Mutating a nanobody against a clostridial ribbon-helix-helix antitoxin

The target is a ribbon-helix-helix antitoxin protein from Clostridia, or possibly one domain of it: MRKKRRRKARGKAMKCSISTYYKILDAELYNYDDGYMQLNVDIDTKNIDLEEYVSMQKKSIADMCNVPEENVIPISRLEYETYTDE

The starting binder is a nanobody (VHH): EVQLVESGGGLVQPGGSLRLSCAASGFTFSSYNMAWYRQAPGKGRELVAGISRLGFTAYADSVKGRFTISRDNAKNTLYLQMNSLRPEDTAVYYCAAYRREGTTISDTIYYWGQGTLVTVSS

Predicted structure:
């Protein structure tokens, strides 16, 4: 029941998974100590504007954690794993 | 009027599971961040888990890997799945809805439920 451009797309796409990592300062959730958060999203596009994505996620995390946006700091996977492995 | 009504608390043995629900009414549920807080006897209230209006979740370290927060915007209901329960999880659990109404963090308005008791006893 796809009445449009279905004739060309026949295989199912493997979704591209993006993981980004954040350090959060002074949030109540983390008892006002440093917190660490991983966000995962599945997308089926080949083009990503990582800078824009990260900017949007910083705002969303700050809103959720009720902290200033500057208190949400993008970090590397290595740094995240250093403070969250156990 | 805004109402948050928790349910699903009870007595459970260590290692057991419970699922808490919070039924919401009187506001646009999908526009609010939601959270579970808990307060153990003689202690301050602490934030356990949050879920943003966009569905992002975060957990306190003490419950990470054991608790799962979720929301069903079609049913105006927030959930907390609690697995591998421990005696230190004993507390009154509160549902909260909140949204930043201004540009400063002090402008965040919170609505609270009345709580549901979870007792984890060996």
């Amino acid at each position: 029941m796809r009445k449009k451009r279905r004739r060309k797309a026949r295989g199912k796409a493997m979704k591209c998974s993006i993981s980004t990592y954040y350090k959060i300062l002074d949030a109540e959730l983390y008892n006002y100590d440093d917190g660490y958060m991983q966000l995962n999203v599945d997308i089926d596009t080949k083009n990503i504007d990582l800078e824009e994505y990260v900017s949007m996620q910083k705002k969303s995390i700050a809103d959720m954690c009720n902290v200033p946006e500057e208190n949400v700091i993008p970090i590397s996977r290595l740094e995240y794993e250093t403070y969250t492995d156990e | 009027e805004v109402q948050l009504v928790e349910s699903g608390g009870g007595l459970v043995q260590p290692g057991g599971s419970l699922r808490l629900s919070c039924a919401a009414s009187g506001f646009t549920f999908s526009s609010y961040n939601m959270a579970w807080y808990r307060q153990a006897p003689g202690k301050g209230r602490e934030l356990v888990a949050g879920i943003s209006r966009l569905g992002f979740t975060a957990y306190a370290d003490s419950v990470k890997g054991r608790f799962t927060i979720s929301r069903d915007n079609a049913k105006n209901t927030l959930y907390l799945q609690m697995n591998s329960l421990r005696p230190e999880d004993t507390a009154v659990y509160y549902c909260a809805a909140y949204r930043r109404e201004g540009t400063t963090i002090s402008d965040t308005i919170y609505y609270w439920g009345q709580g549901t008791l979870v007792t984890v006893s060996s």

Residues are numbered sequentially along each chain, not by an antibody scheme. The structures and all effects on binding come from computation, not experiment.

The site on the target comprises a helical stretch including Q57, S60, I61, A62, D63 and M64, the following loop (N66 to P68), strand residues M37 and L39, and another loop (E28 to Y30). In the starting model, the binder's CDR1 and CDR2 face the helix, with N33 hydrogen bonding to target D63 and R53 forming a salt bridge to it. In CDR3, Y98 lies against target M64 and hydrogen bonds to its backbone, while R100, I105 and T108 gather around target N66. Framework residues Y37 and L47 cover target E28 and L29. Each trial mutates the best design so far, called the parent.

Trial 1. R100S shortens a CDR3 arginine that hydrogen bonds to target N66 and to the backbone of target A62 and V67. The variant is expected to be a weaker binder, and the parent stays. It cannot be placed reliably on the target, but serine is presumably too short to reach the arginine's partners.

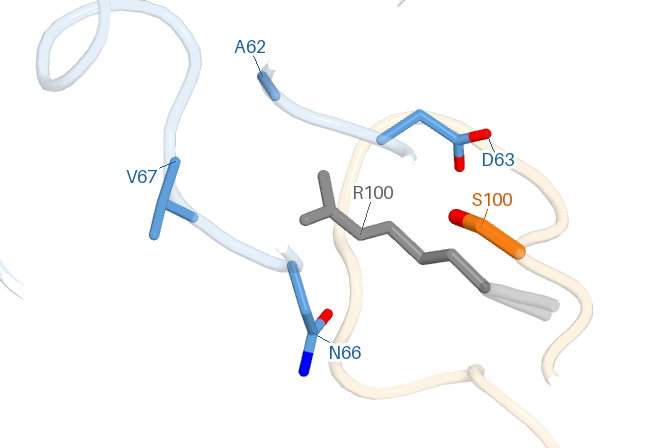
R100S overlaid on the parent's pose, with the old side chain gray, the new one orange, and target A62, D63, N66 and V67 blue. The close-ups each come from a single predicted structure, whose polar contacts are dashed; some don't hold up in repeat predictions, and the text doesn't count them.

Trial 2. T104N changes a CDR3 threonine that has no stable contact with the target. The prediction is a stronger binder, which becomes the parent. The asparagine makes no lasting contact either, although over in CDR2, F56 picks up target M37, I61 and M64 and leaves Q57. The effect may be indirect, since nothing at position 104 explains it.

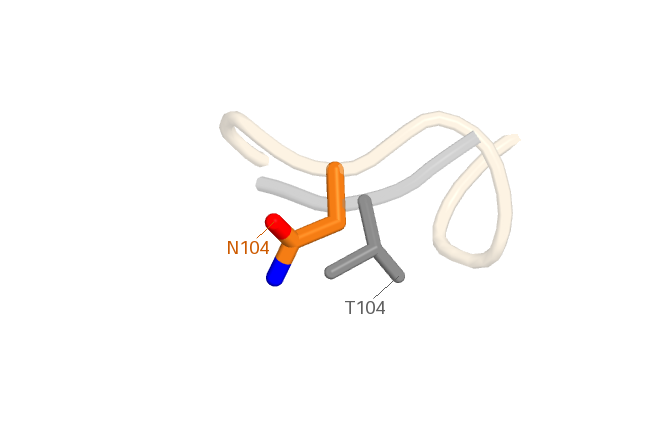
T104N, with no target residue near enough to draw.

Trial 3. T103D puts a negative charge on the neighboring CDR3 position, where threonine has no regular partner on the target. Predicted binding is about the same, so T103 stays. The aspartate finds no partner either, which probably explains the indifference.

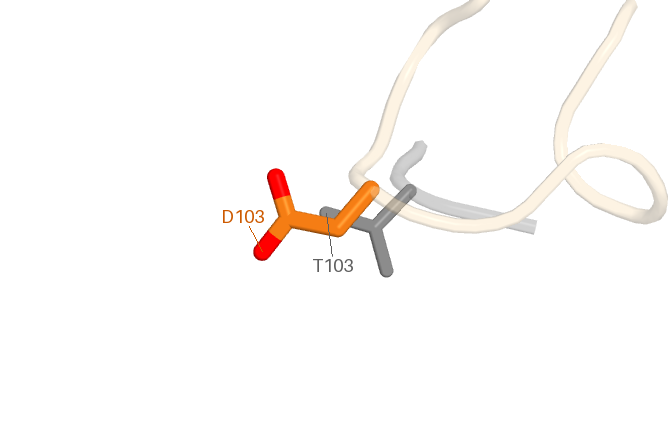
T103D, with no target residue within drawing distance.

Trial 4. F56D and Y110Q are made together. In CDR2, F56 rests against target M37, L39, S60, I61 and M64, whereas Y110 in CDR3 only grazes target N66. This pair is expected to give a far weaker binder and is dropped. No dependable bound arrangement emerges. Pressing a carboxylate against a largely hydrophobic patch is the likelier cause, though the two mutations are not separated.

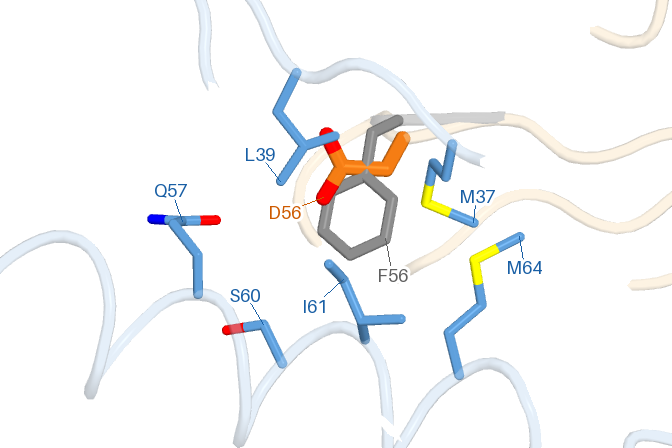
F56D overlaid on the parent's pose, beside target M37, L39, Q57, S60, I61 and M64.

Trial 5. R100D reverses the charge of the arginine that bonds to target A62, N66 and V67. A far weaker binder is predicted, and R100 is retained. Again the model cannot settle on a pose. Backbone carbonyls at the end of a helix suit a positive hydrogen-bond donor, so aspartate may add repulsion to the loss of reach it shares with serine.

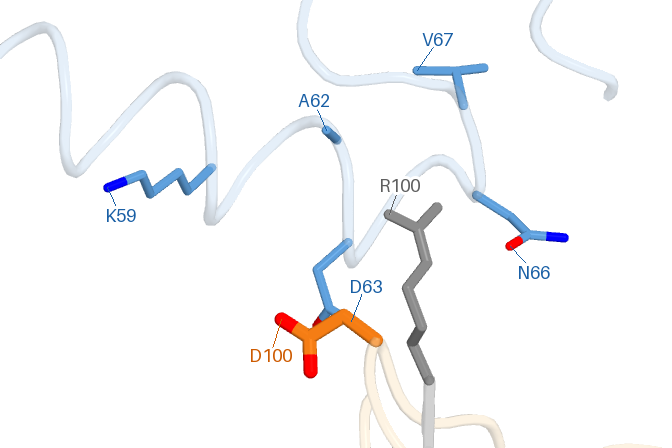
R100D overlaid on the parent's pose, beside target K59, A62, D63, N66 and V67.

Trial 6. A58G removes a CDR2 methyl group from a residue that brushes target L29, Y30, M37 and M64. The result is expected to be a stronger binder and is carried forward. Glycine keeps only faint contact with target L29 and M64, while binder N33 now leans on M64. A small resettling of the loops could be responsible, but the contacts give no firm explanation.

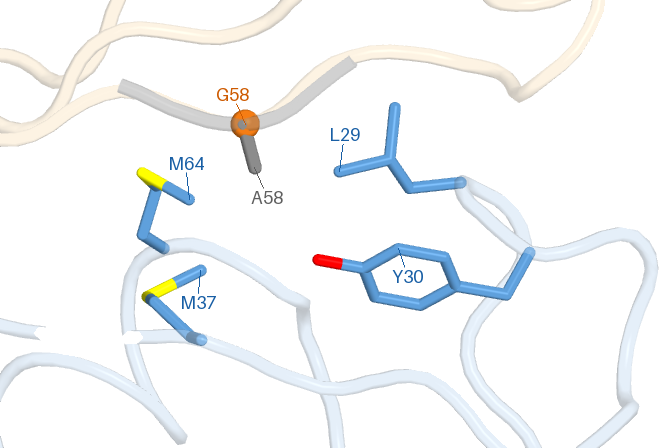
A58G with target L29, Y30, M37 and M64.

Trial 7. L54V and F56I make two CDR2 side chains smaller. L54 only skims target S60, while F56 covers target M37, L39, S60, I61 and M64. Together they yield a predicted stronger binder, the new parent. V54 remains marginal, and I56 contacts target L39, S60 and M64. Binder R53 recovers its starting salt bridge to target D63, and binder N33 lets go of target M64. Less bulk may let CDR2 sit better on the helix, although this trial cannot assign the gain to either mutation.

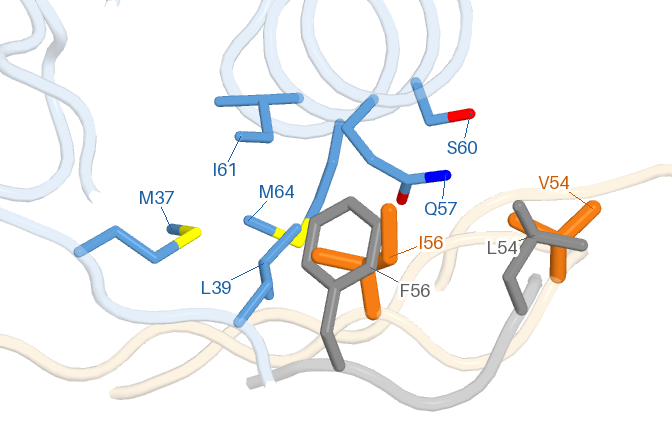
L54V and F56I with target M37, L39, Q57, S60, I61 and M64.

Trial 8. I105P introduces proline where a CDR3 isoleucine lies along target N66, V67 and P68. The variant is expected to bind about as well as the parent, which is kept. Proline preserves those contacts and adds a hydrogen bond from its backbone to N66. Covering this loop with a nonpolar side chain may matter more than the extra bond.

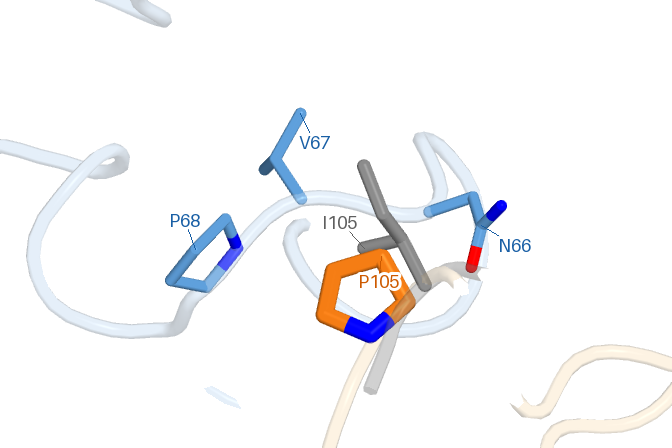
I105P with target N66, V67 and P68.

Trial 9. T103D is tried on the current parent, where the threonine still lacks a persistent target contact. Expected binding hardly moves, and the mutation is set aside. Aspartate again engages nothing, suggesting that the CDR2 changes have left this position outside the interface.

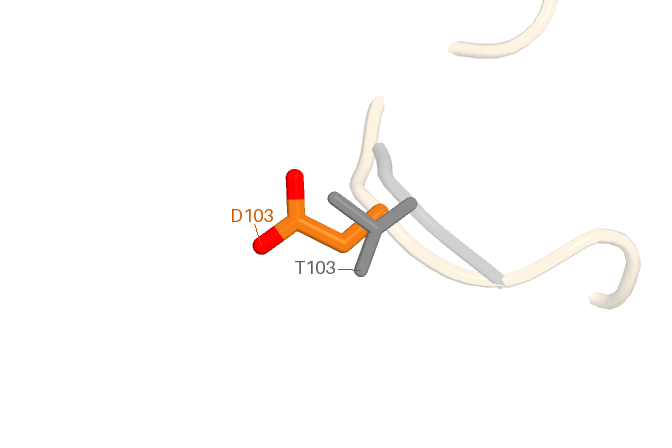
T103D, with no target residue close enough to show.

Trial 10. I56L moves the branch point of the side chain touching target L39, S60 and M64. The model predicts neither a stronger nor a weaker binder, so isoleucine stays. Leucine keeps these neighbors and also reaches target M37 and I61. The patch appears to accept either isomer, and wider contact brings no evident benefit.

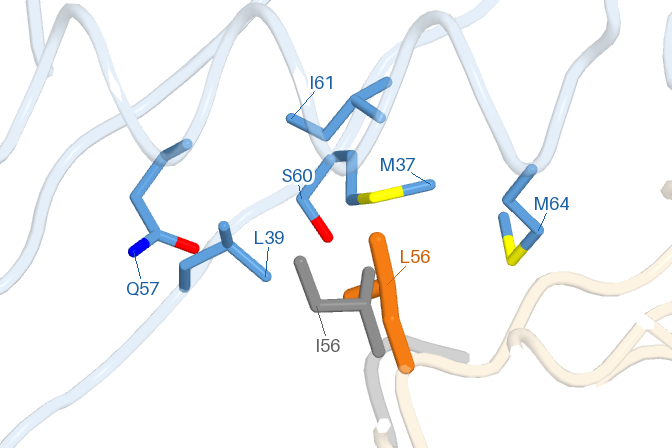
I56L with target M37, L39, Q57, S60, I61 and M64.

Trial 11. G50A adds a methyl group to a CDR2 glycine that only just reaches target M64. A stronger binder is expected, and this design takes over as parent. Alanine now sits snugly against the methionine. It probably fills a small gap in the enclosure that binder S52, I56 and Y98 form around M64.

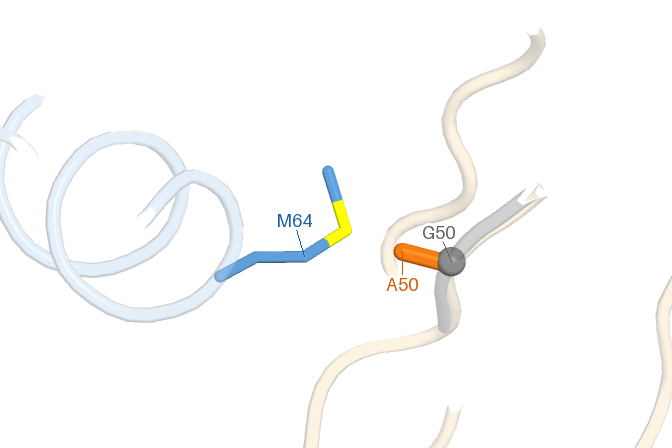
G50A with target M64.

Trial 12. I56F restores the original aromatic ring where isoleucine now contacts target L39, S60, I61 and M64. The reversion is predicted to make a weaker binder and is not kept. Phenylalanine adds target M37, but binder N33 loses a hydrogen bond to the backbone of target D63. The larger ring may hold the binder slightly off the helix. This isolates a preference for isoleucine over phenylalanine, at least in this parent.

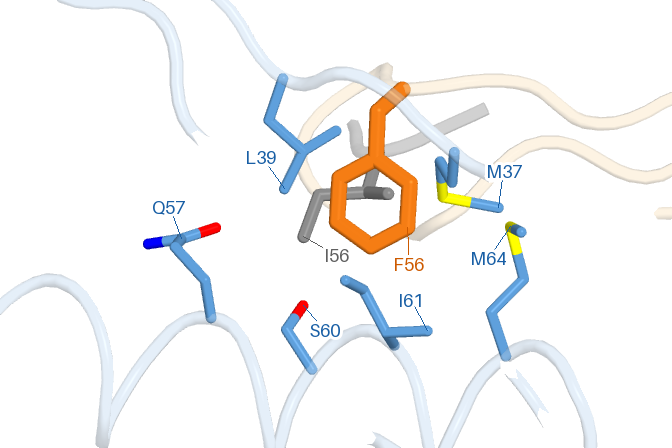
I56F with target M37, L39, Q57, S60, I61 and M64.

Trial 13. I105P returns with A50 in place, again replacing the isoleucine against target N66, V67 and P68. The variant should be a comparable binder by prediction, and the parent stands. Proline shows the same contacts and backbone hydrogen bond as before, so the two residues seem interchangeable here.

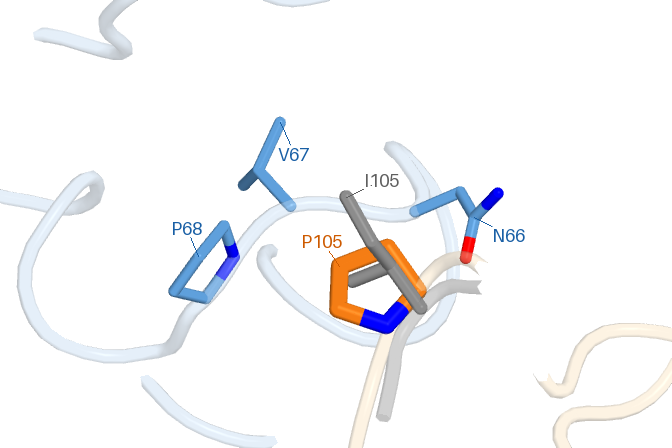
I105P beside target N66, V67 and P68.

Trial 14. S52F puts a large ring in place of a CDR2 serine that nestles against target M64. It is expected to be a far weaker binder, and serine is retained. There is no trustworthy pose to inspect. Most likely the space beside M64 is too tight for phenylalanine, however well a ring might otherwise suit methionine.

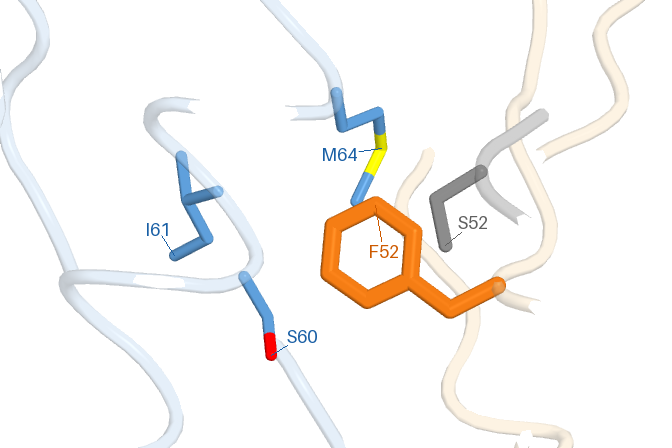
S52F overlaid on the parent's pose, beside target S60, I61 and M64.

Trial 15. I105V trims a carbon from the side chain covering target N66, V67 and P68. Computed binding is essentially unchanged, leaving I105 in place. Valine reaches the same residues, so the extra carbon appears dispensable.

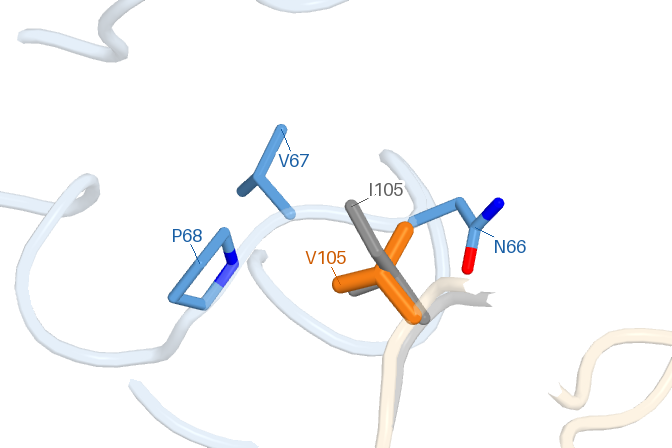
I105V with target N66, V67 and P68.

Trial 16. I56L and G58A are combined. I56 contacts target L39, S60, I61 and M64, and G58 lightly touches target L29, M37 and M64. The double mutant is expected to match the parent and does not replace it. Leucine keeps the same partners, and alanine settles against M64. Since I56L alone was neutral earlier, glycine's advantage at position 58 may depend on its surroundings, though the two mutations could also offset each other.

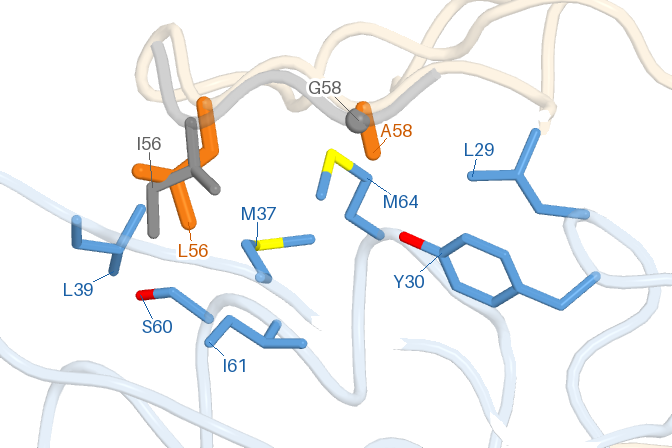
I56L and G58A with target L29, Y30, M37, L39, S60, I61 and M64.

The best design is the one from trial 11, carrying G50A, L54V, F56I, A58G and T104N. Its interface is modelled with confidence, and it is expected to be a far stronger binder than the starting nanobody.

Its sequence is: EVQLVESGGGLVQPGGSLRLSCAASGFTFSSYNMAWYRQAPGKGRELVAAISRVGITGYADSVKGRFTISRDNAKNTLYLQMNSLRPEDTAVYYCAAYRREGTNISDTIYYWGQGTLVTVSS

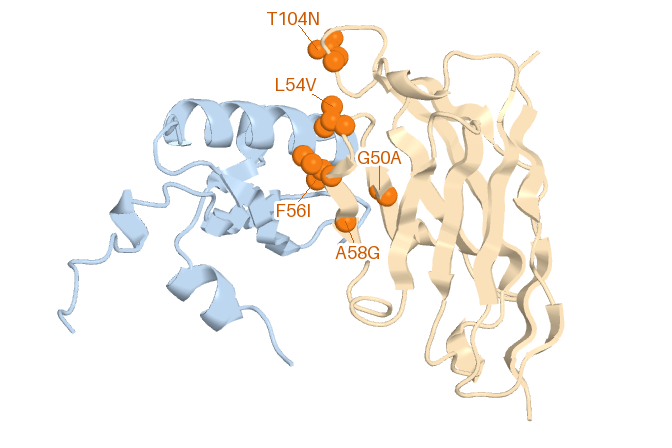
The final complex, with the target pale blue, the binder pale orange and side chains that differ from the start as orange spheres.

For this target, the predictions favor a close fit around M64 and the adjoining hydrophobic patch. On the binder, that means alanine at 50, a small residue such as serine at 52, and isoleucine or leucine at 56. They also favor arginine at 100, donating hydrogen bonds where the target helix ends, and a compact nonpolar residue at 105, where isoleucine, valine and proline serve alike. Asparagine at 104 is preferred for unclear reasons, and glycine at 58 helps in at least one setting.

The rest of the modelled interface, untested by mutation, pairs binder N33 and R53 with target D63, binder Y98 with M64, binder T108 with N66, and binder Y37 and L47 with the target's E28 loop. The predictions argue against bulk at 52, a short or acidic residue at 100, phenylalanine at 56 and probably a negative charge there too.